Q: An arginine on one strand of the target meets the starting minibinder through both side chain and backbone. The target is a TonB C-terminal domain-containing protein from Candidatus Desantisbacteria.

Target: MGEAGGKGMTEQAEEEIIADVSDLDSPIRVIKYIGVECPFLSYKGMKGLILLKILIDGDGNPVRIEIIRNDLEQFPSFSENAIKAVRKWQFSKPMINNSPVCVWYILPIRFKG

Starting binder: QKEGFELVIEKSESSNRVNVYVIPEDEGFGPSEFVLFVFSESTFDELKDKLLKIEDYEEVKKFLEENQ

Predicted structure:
């Protein structure tokens, strides 16, 4: 009964091969797109860039989403709405030599009011 | 200053490559298209100072294409 080692094993991706986008046979494309809802009715003079780092599995599914830059962090609903939408997207399958891999993909989300 | 675009520079975790994303300015809210250029770390070190001085979107793309 002494299996106390829960060092994040329950959340580990099983693909185990995480590639760089520059090594893929073809660039990642968005296959199924759901629009990102803007949280404000009026946003005069606001602008910024949000960078999402998305782990895409070999089937093209976004399985992890991390924020690596957020120029709009004082208004959390911008990044929250972006992540909500991207979770529902479908990407092209990342392949190296016709074999599926996982890949970290950078998605820029730009706002300009 | 830069006019109509931003640069994002990412060192690859698995290689000696530097990924340069050129992200055009776009109105509204949503995903932005970008162009990706890939360099060796040594090539990027040579071009970095000139790259960071370019303020025009078409000029920066041309510069990166010529040094790729």
């Amino acid at each position: 009964m002494g299996e106390a080692g829960g060092k994040g094993m329950t959340e580990q991706a099983e693909e185990e091969i995480i590639a760089d986008v520059s090594d893929l046979d073809s660039p990642i494309r968005v296959i199924k797109y759901i629009g990102v809802e803007c949280p404000f009715l009026s946003y005069k003079g606001m602008k910024g860039l949000i960078l999402l780092k998305i782990l895409i599995d070999g089937d093209g599914n976004p399985v992890r989403i991390e924020i690596i830059r957020n120029d709009l962090e004082q208004f959390p609903s911008f990044s929250e709405n972006a992540i909500k939408a991207v979770r529902k997207w479908q990407f092209s399958k990342p392949m190296i030599n016709n074999s599926p891999v996982c890949v970290w993909y950078i998605l820029p989300i730009r706002f300009k009011g | 200053q830069k006019e109509g675009f931003e640069l994002v520079i990412e060192k690859s975790e698995s290689s000696n490559r530097v990924n340069v994303y050129v992200i055009p300015e776009d109105e509204g809210f949503g995903p932005s298209e970008f162009v990706l250029f890939v360099f060796s770390e040594s090539t990027f070190d040579e071009l970095k100072d000139k790259l960071l001085k370019i303020e025009d979107y078409e000029e920066v793309k041309k510069f990166l294409e010529e040094n790729q």

How are mutations judged?

A: Structures and outcomes alike come from computation, with nothing measured experimentally.

Q: What about histidine in place of the binder's Asn19 and arginine in place of Leu36?

A: Asn19 hydrogen-bonds to target Asp20, and Leu36 grazes target Val21. Predicted binding is greatly improved, making this variant the running best. His19 keeps the bond, Arg36 rests against Val21, and binder Ser14 engages target Ala19 and Asp20. Together they may seat this target loop better.

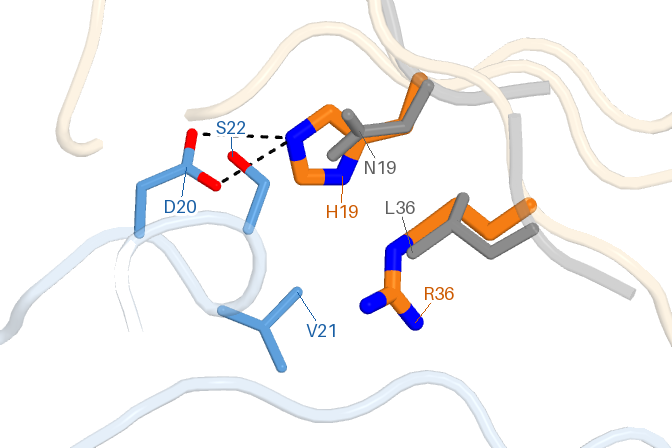
Histidine in place of Asn19 and arginine in place of Leu36, old side chains gray and new orange, with target Asp20, Val21 and Ser22 blue. Only one of the repeated predictions is pictured each time, with dashes for its possible hydrogen bonds; some don't hold up in repeat predictions, and the text doesn't count them.

Q: From there, glutamine in place of Pro31 and phenylalanine in place of Arg36?

A: Pro31 touches target Tyr33, Trp89 and Ile109; Arg36 touches target Val21. Predicted binding is reduced. Gln31 meets target Trp89 and Leu107, while Phe36 adds target Ser22. Proline's rigidity or arginine's charge may be missed.

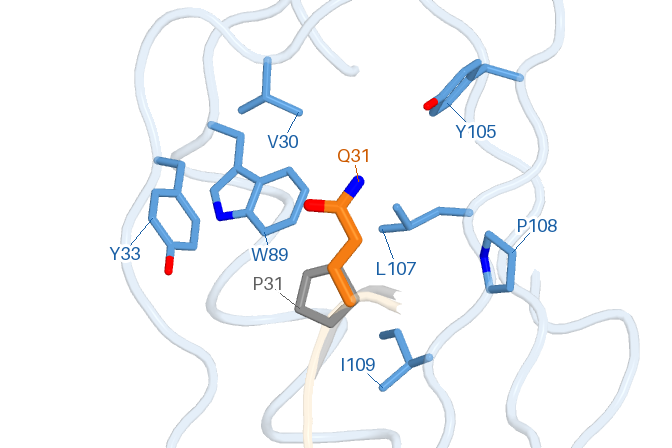
Glutamine in place of Pro31, with target Tyr33, Trp89 and Ile109.

Q: Glutamine in place of Glu27 and serine in place of Phe29?

A: Glu27 brushes target Lys112, while Phe29 nestles among target Val36 through Pro39, Phe78, Ile109 and Phe111. Predicted binding is essentially unchanged, so the running best stays. Ser29 bonds to Lys112's backbone, and new salt bridges elsewhere may offset the lost packing.

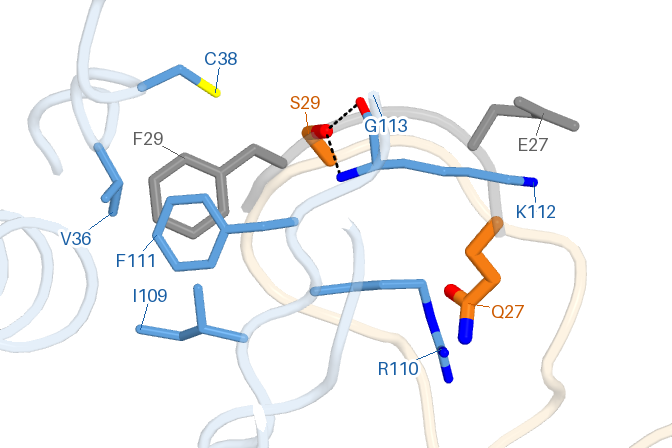
Serine in place of Phe29 and glutamine in place of Glu27, with target Phe111 and Lys112.

Q: Arginine in place of Ser12 and phenylalanine in place of Gly30?

A: Ser12 hydrogen-bonds to target Asp20, and Gly30 pairs backbones with target Arg110. This variant sharply reduces predicted binding. Arg12 bonds to target Trp104's backbone, and Phe30 meets target Val36, Trp89 and Ile109, apparently a poor exchange for the original bonds.

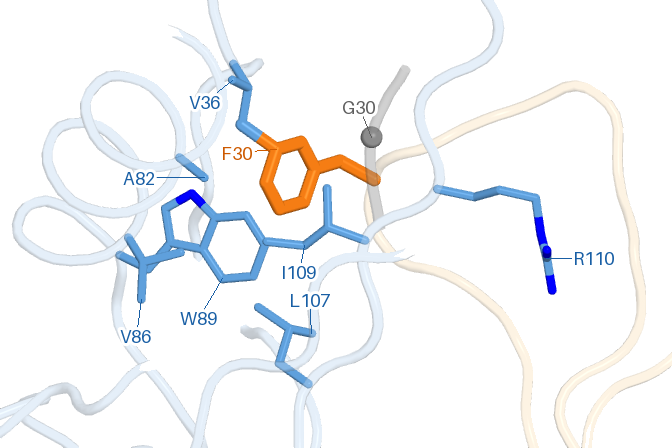
Phenylalanine in place of Gly30, with target Val36, Trp89 and Ile109.

Q: Glutamine in place of Asp26 and isoleucine in place of Ser32?

A: Asp26 skims target Arg110 and Lys112; Ser32 pairs backbones with target Pro108. Predicted binding is reduced. Ile32 keeps that bond and reaches Arg110, but binder Phe34 leaves target Tyr105, perhaps displaced by the added bulk.

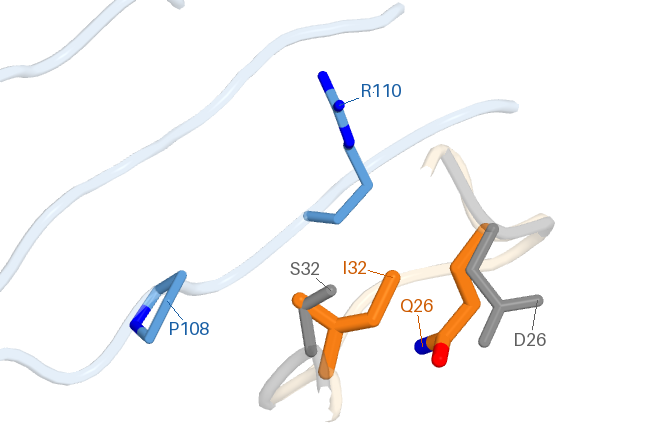
Isoleucine in place of Ser32 and glutamine in place of Asp26, with target Pro108 and Arg110.

Q: Phenylalanine in place of Tyr21 and arginine in place of Phe29?

A: Tyr21 lies against target Ile106, and Phe29 fills its largely nonpolar pocket. A large reduction in predicted binding follows. Phe21 keeps its contact, but Arg29 retains only target Cys38. The pocket probably suits charge poorly.

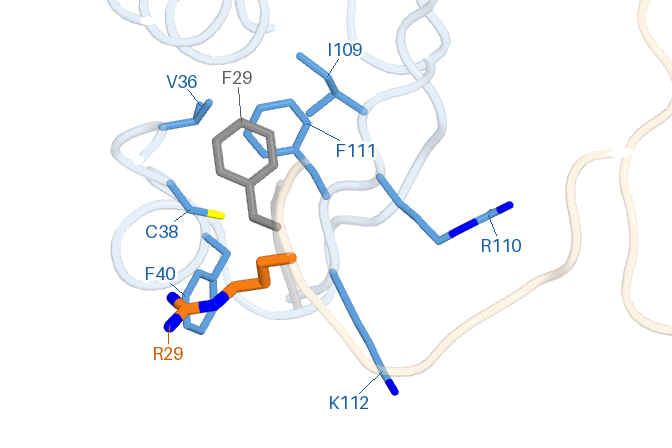
Arginine in place of Phe29, with target Cys38 and Phe111.

Q: Valine in place of both Glu6 and Arg17?

A: Glu6 touches target Leu49 and forms a salt bridge with Arg69, near Asp71; Arg17 bridges target Asp20 and Asp23. Predicted binding is greatly reduced. Val6 still touches Leu49, but neither valine can pair charges, a likely cost.

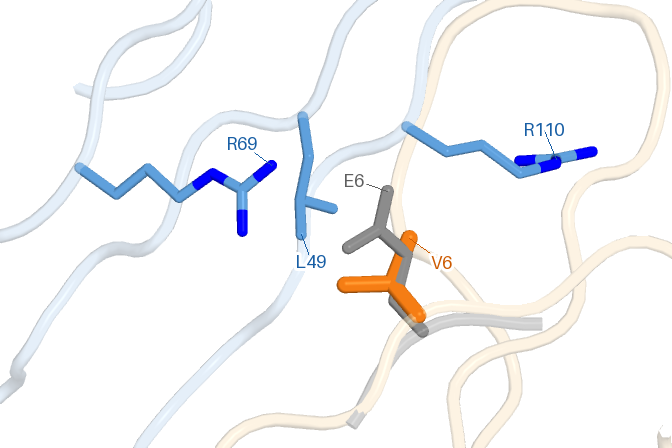
Valine in place of Glu6, with target Leu49 and Arg69.

Q: Glutamine in place of Gly30 and serine in place of Arg36?

A: Gly30 bonds to target Arg110's backbone, and Arg36 covers target Val21. Here predicted binding is steeply reduced. Gln30 makes only glancing contacts and Ser36 no lasting ones; either loss could matter.

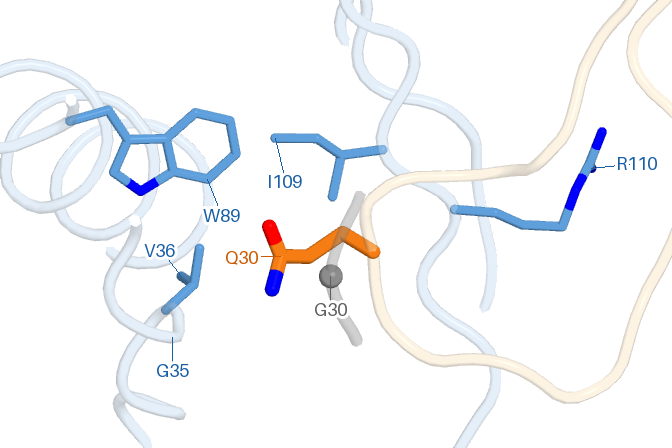
Glutamine in place of Gly30, with target Val36, Ile109 and Arg110.

Q: Phenylalanine in place of both Ser14 and Ile23?

A: Ser14 bonds to the target backbone at Ala19 and Asp20; Ile23 spans target Leu49 and Pro108. The pair greatly reduces predicted binding. Phe14 shifts to target Ile18 and Trp104, and Phe23 keeps only Pro108. The rings may be too large.

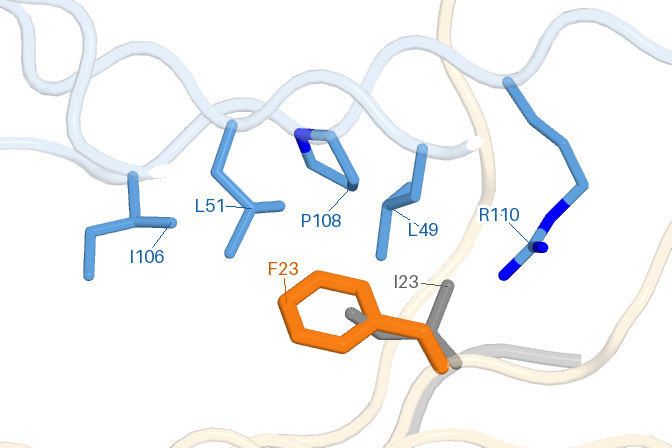
Phenylalanine in place of Ile23, with target Leu49 and Pro108.

Q: Tyrosine in place of both Phe29 and Phe34?

A: Phe29 occupies its pocket, and Phe34 touches target Tyr105 and Pro108. Predicted binding is reduced. Tyr29 hydrogen-bonds to target Cys38 and Tyr43, and Tyr34 to Tyr105, but binder Gly28 loses its bond to target Lys112. Accommodating the hydroxyls may shift the binder.

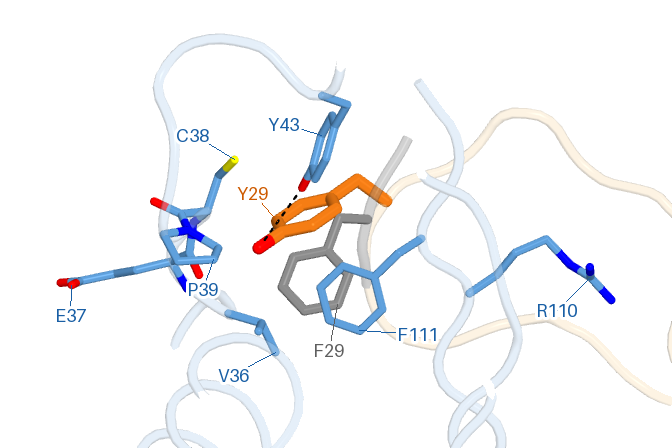
Tyrosine in place of Phe29, with target Cys38, Tyr43 and Phe111.

Q: Histidine in place of Glu10 and valine in place of Ser14?

A: Glu10 scarcely reaches target Ile106, while Ser14 bonds to target Ala19 and Asp20. Predicted binding is improved, and this becomes the running best. His10 settles against Ile106, and Val14 against target Ile18, Ala19 and Asp20. Closer packing plausibly outweighs the lost bonds.

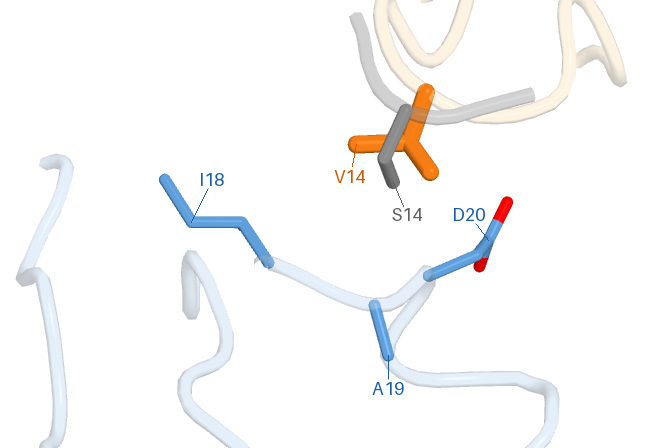
Valine in place of Ser14, with target Ile18, Ala19 and Asp20.

Q: Lysine in place of Glu25 and alanine in place of Val60?

A: Glu25 bridges target Lys47 and Lys112; Val60, in a binder helix, has no stable target contact. The result is reduced predicted binding. Lys25 merely grazes target Arg110, probably repelled by this basic patch, though Ala60 could affect the fold.

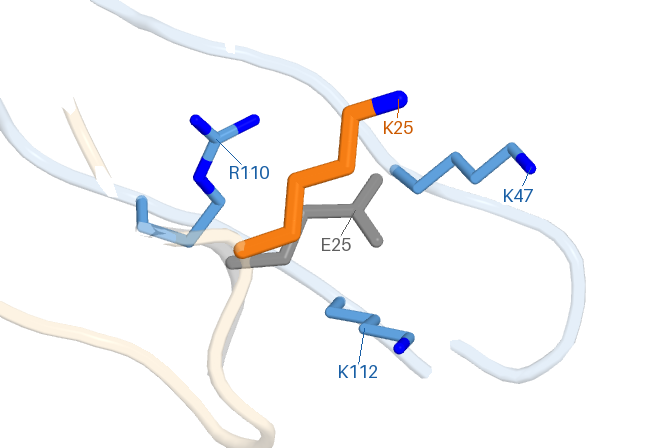
Lysine in place of Glu25, with target Lys47, Arg110 and Lys112.

Q: Methionine in place of Ile23 and serine in place of Gly30?

A: Ile23 touches target Leu49 and Pro108, and Gly30 bonds to target Arg110. Predicted binding is strongly reduced. Met23 keeps both contacts while Ser30 disengages, suggesting that even a small side chain disturbs the strand pairing.

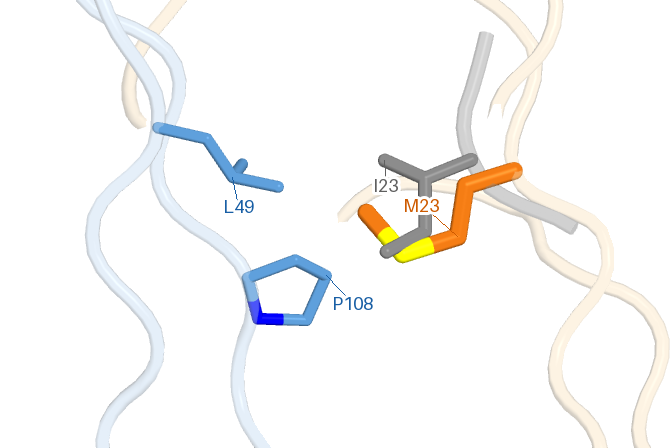
Methionine in place of Ile23, with target Leu49 and Pro108.

Q: Lysine in place of Glu13 and aspartate in place of Phe29?

A: Glu13 pairs with target Lys53, and Phe29 sits in its pocket. These mutations reduce predicted binding. Lys13 loses the salt bridge, and Asp29 holds only target Phe111 and Lys112's backbone. Either new charge may be misplaced.

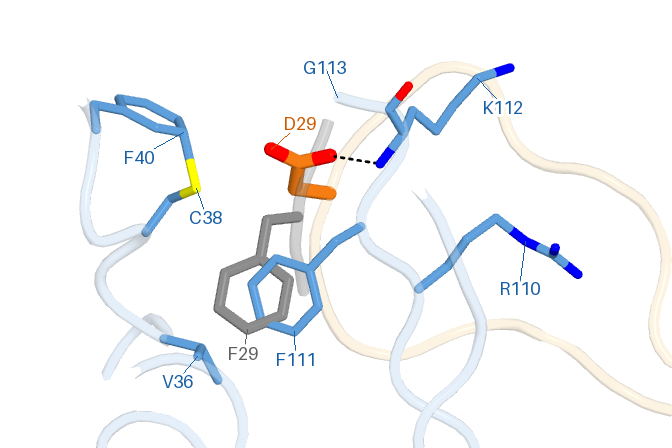
Aspartate in place of Phe29, with target Phe111 and Lys112.

Q: Tyrosine in place of Arg17 and phenylalanine in place of Gly28?

A: Arg17 engages target Asp20, Ser22 and Asp23; Gly28 pairs backbones with target Lys112. Predicted binding is reduced. Tyr17 keeps those neighbors without salt bridges, Phe28 pairs with target Arg110 instead, and binder Glu25 loses its bridges. Weaker charge pairing may explain it.

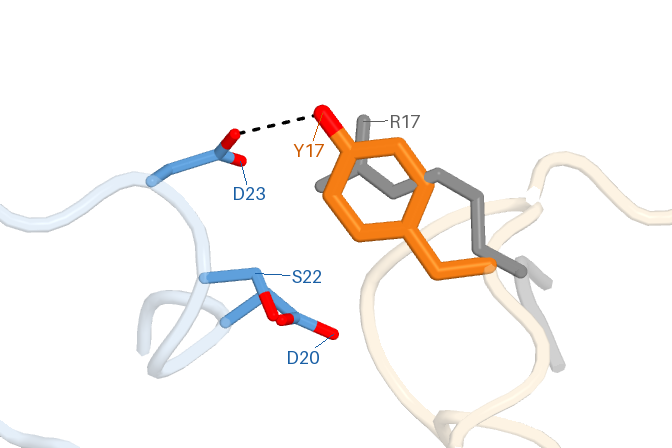
Tyrosine in place of Arg17, with target Asp20, Ser22 and Asp23.

Q: Alanine in place of Ser32 and threonine in place of Val38?

A: Ser32 contacts target Pro108 and Arg110, and Val38 target Ser22. Improved predicted binding makes this the running best. Both new residues keep the same partners, and binder His19 gains target Val21. The contacts don't clearly explain the gain.

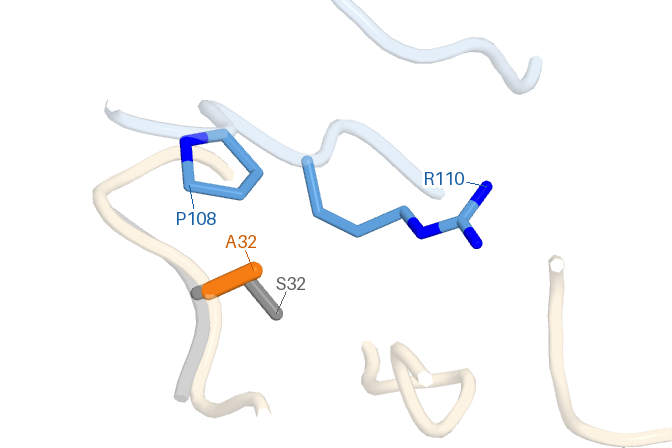
Alanine in place of Ser32, with target Pro108 and Arg110.

Q: Alanine in place of Arg17 and asparagine in place of Glu27?

A: Arg17 bridges target Asp20 and Asp23, while Glu27 brushes target Lys112. Predicted binding is reduced. Asn27 stays peripheral, Ala17 cannot form the bridges, and binder Ser15 releases Asp20, so a looser hold on the aspartates seems responsible.

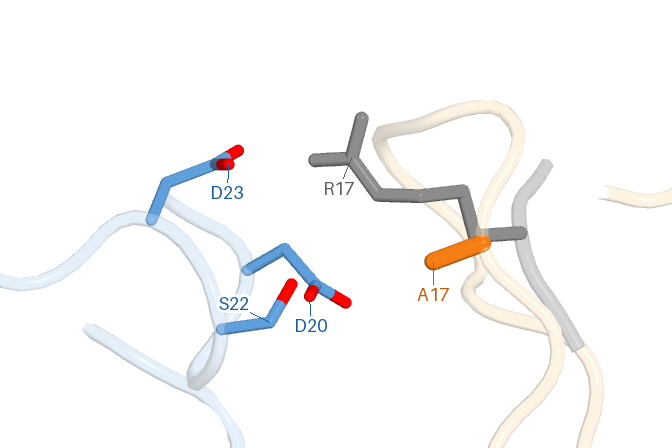
Alanine in place of Arg17, with target Asp20, Ser22 and Asp23.

Q: Aspartate in place of Glu27 and arginine in place of Phe34?

A: Glu27 skims target Lys112, and Phe34 leans on target Pro108. Predicted binding is heavily reduced. Arg34 adds hydrogen bonds to target Tyr105 and Ile106, yet binder Phe29 loses target Pro39 and Ile109. Burying a charge may cost more than those bonds return.

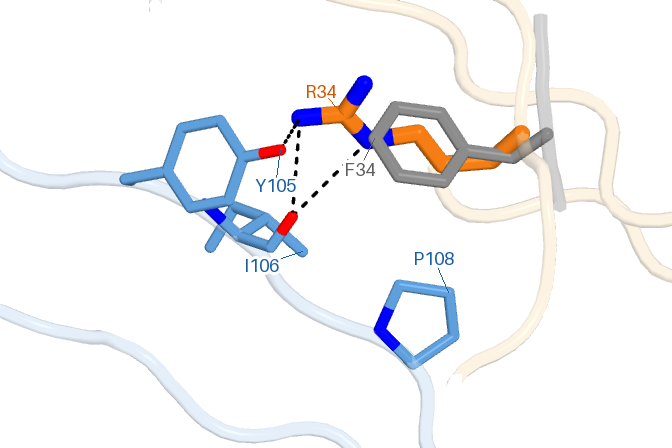
Arginine in place of Phe34, with target Tyr105, Ile106 and Pro108.

Q: Which design is best overall?

A: The variant carrying His10, Val14, His19, Ala32, Arg36 and Thr38. Its predicted binding is greatly improved over the start, and its interface is modelled with confidence.

Final binder: QKEGFELVIHKSEVSNRVHVYVIPEDEGFGPAEFVRFTFSESTFDELKDKLLKIEDYEEVKKFLEENQ

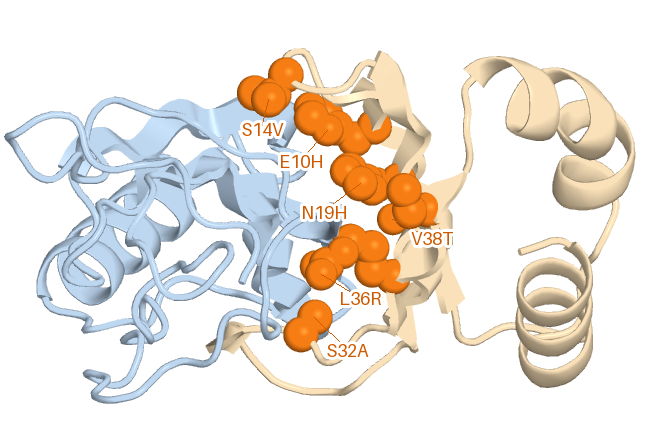
The final complex, target pale blue and binder pale orange, with side chains that differ from the start as orange spheres.

Q: What does this target want from a binder?

A: Mutations come in pairs, so individual roles are inferred. The predictions favor complementary charges: binder Arg17 against target Asp20 and Asp23, binder Glu6 against target Arg69, and binder Glu25 between target Lys47 and Lys112. They also favor small residues, binder Gly28, Gly30 and Ala32, where the backbone pairs with the target strand from Pro108 to Lys112.

For packing, they favor binder His10 on target Ile106, Val14 and Arg36 along the target's Ile18 to Val21 stretch, and nonpolar Ile23 and Phe34 around target Pro108, with binder His19 bonding to target Asp20. Binder Phe29 fills the pocket, although one variant with serine there holds level. Designs fare worse in the predictions with charge or tyrosine at binder positions 29 and 34, a side chain at 30, added bulk at 23, 28 or 32, or the loss of Arg17.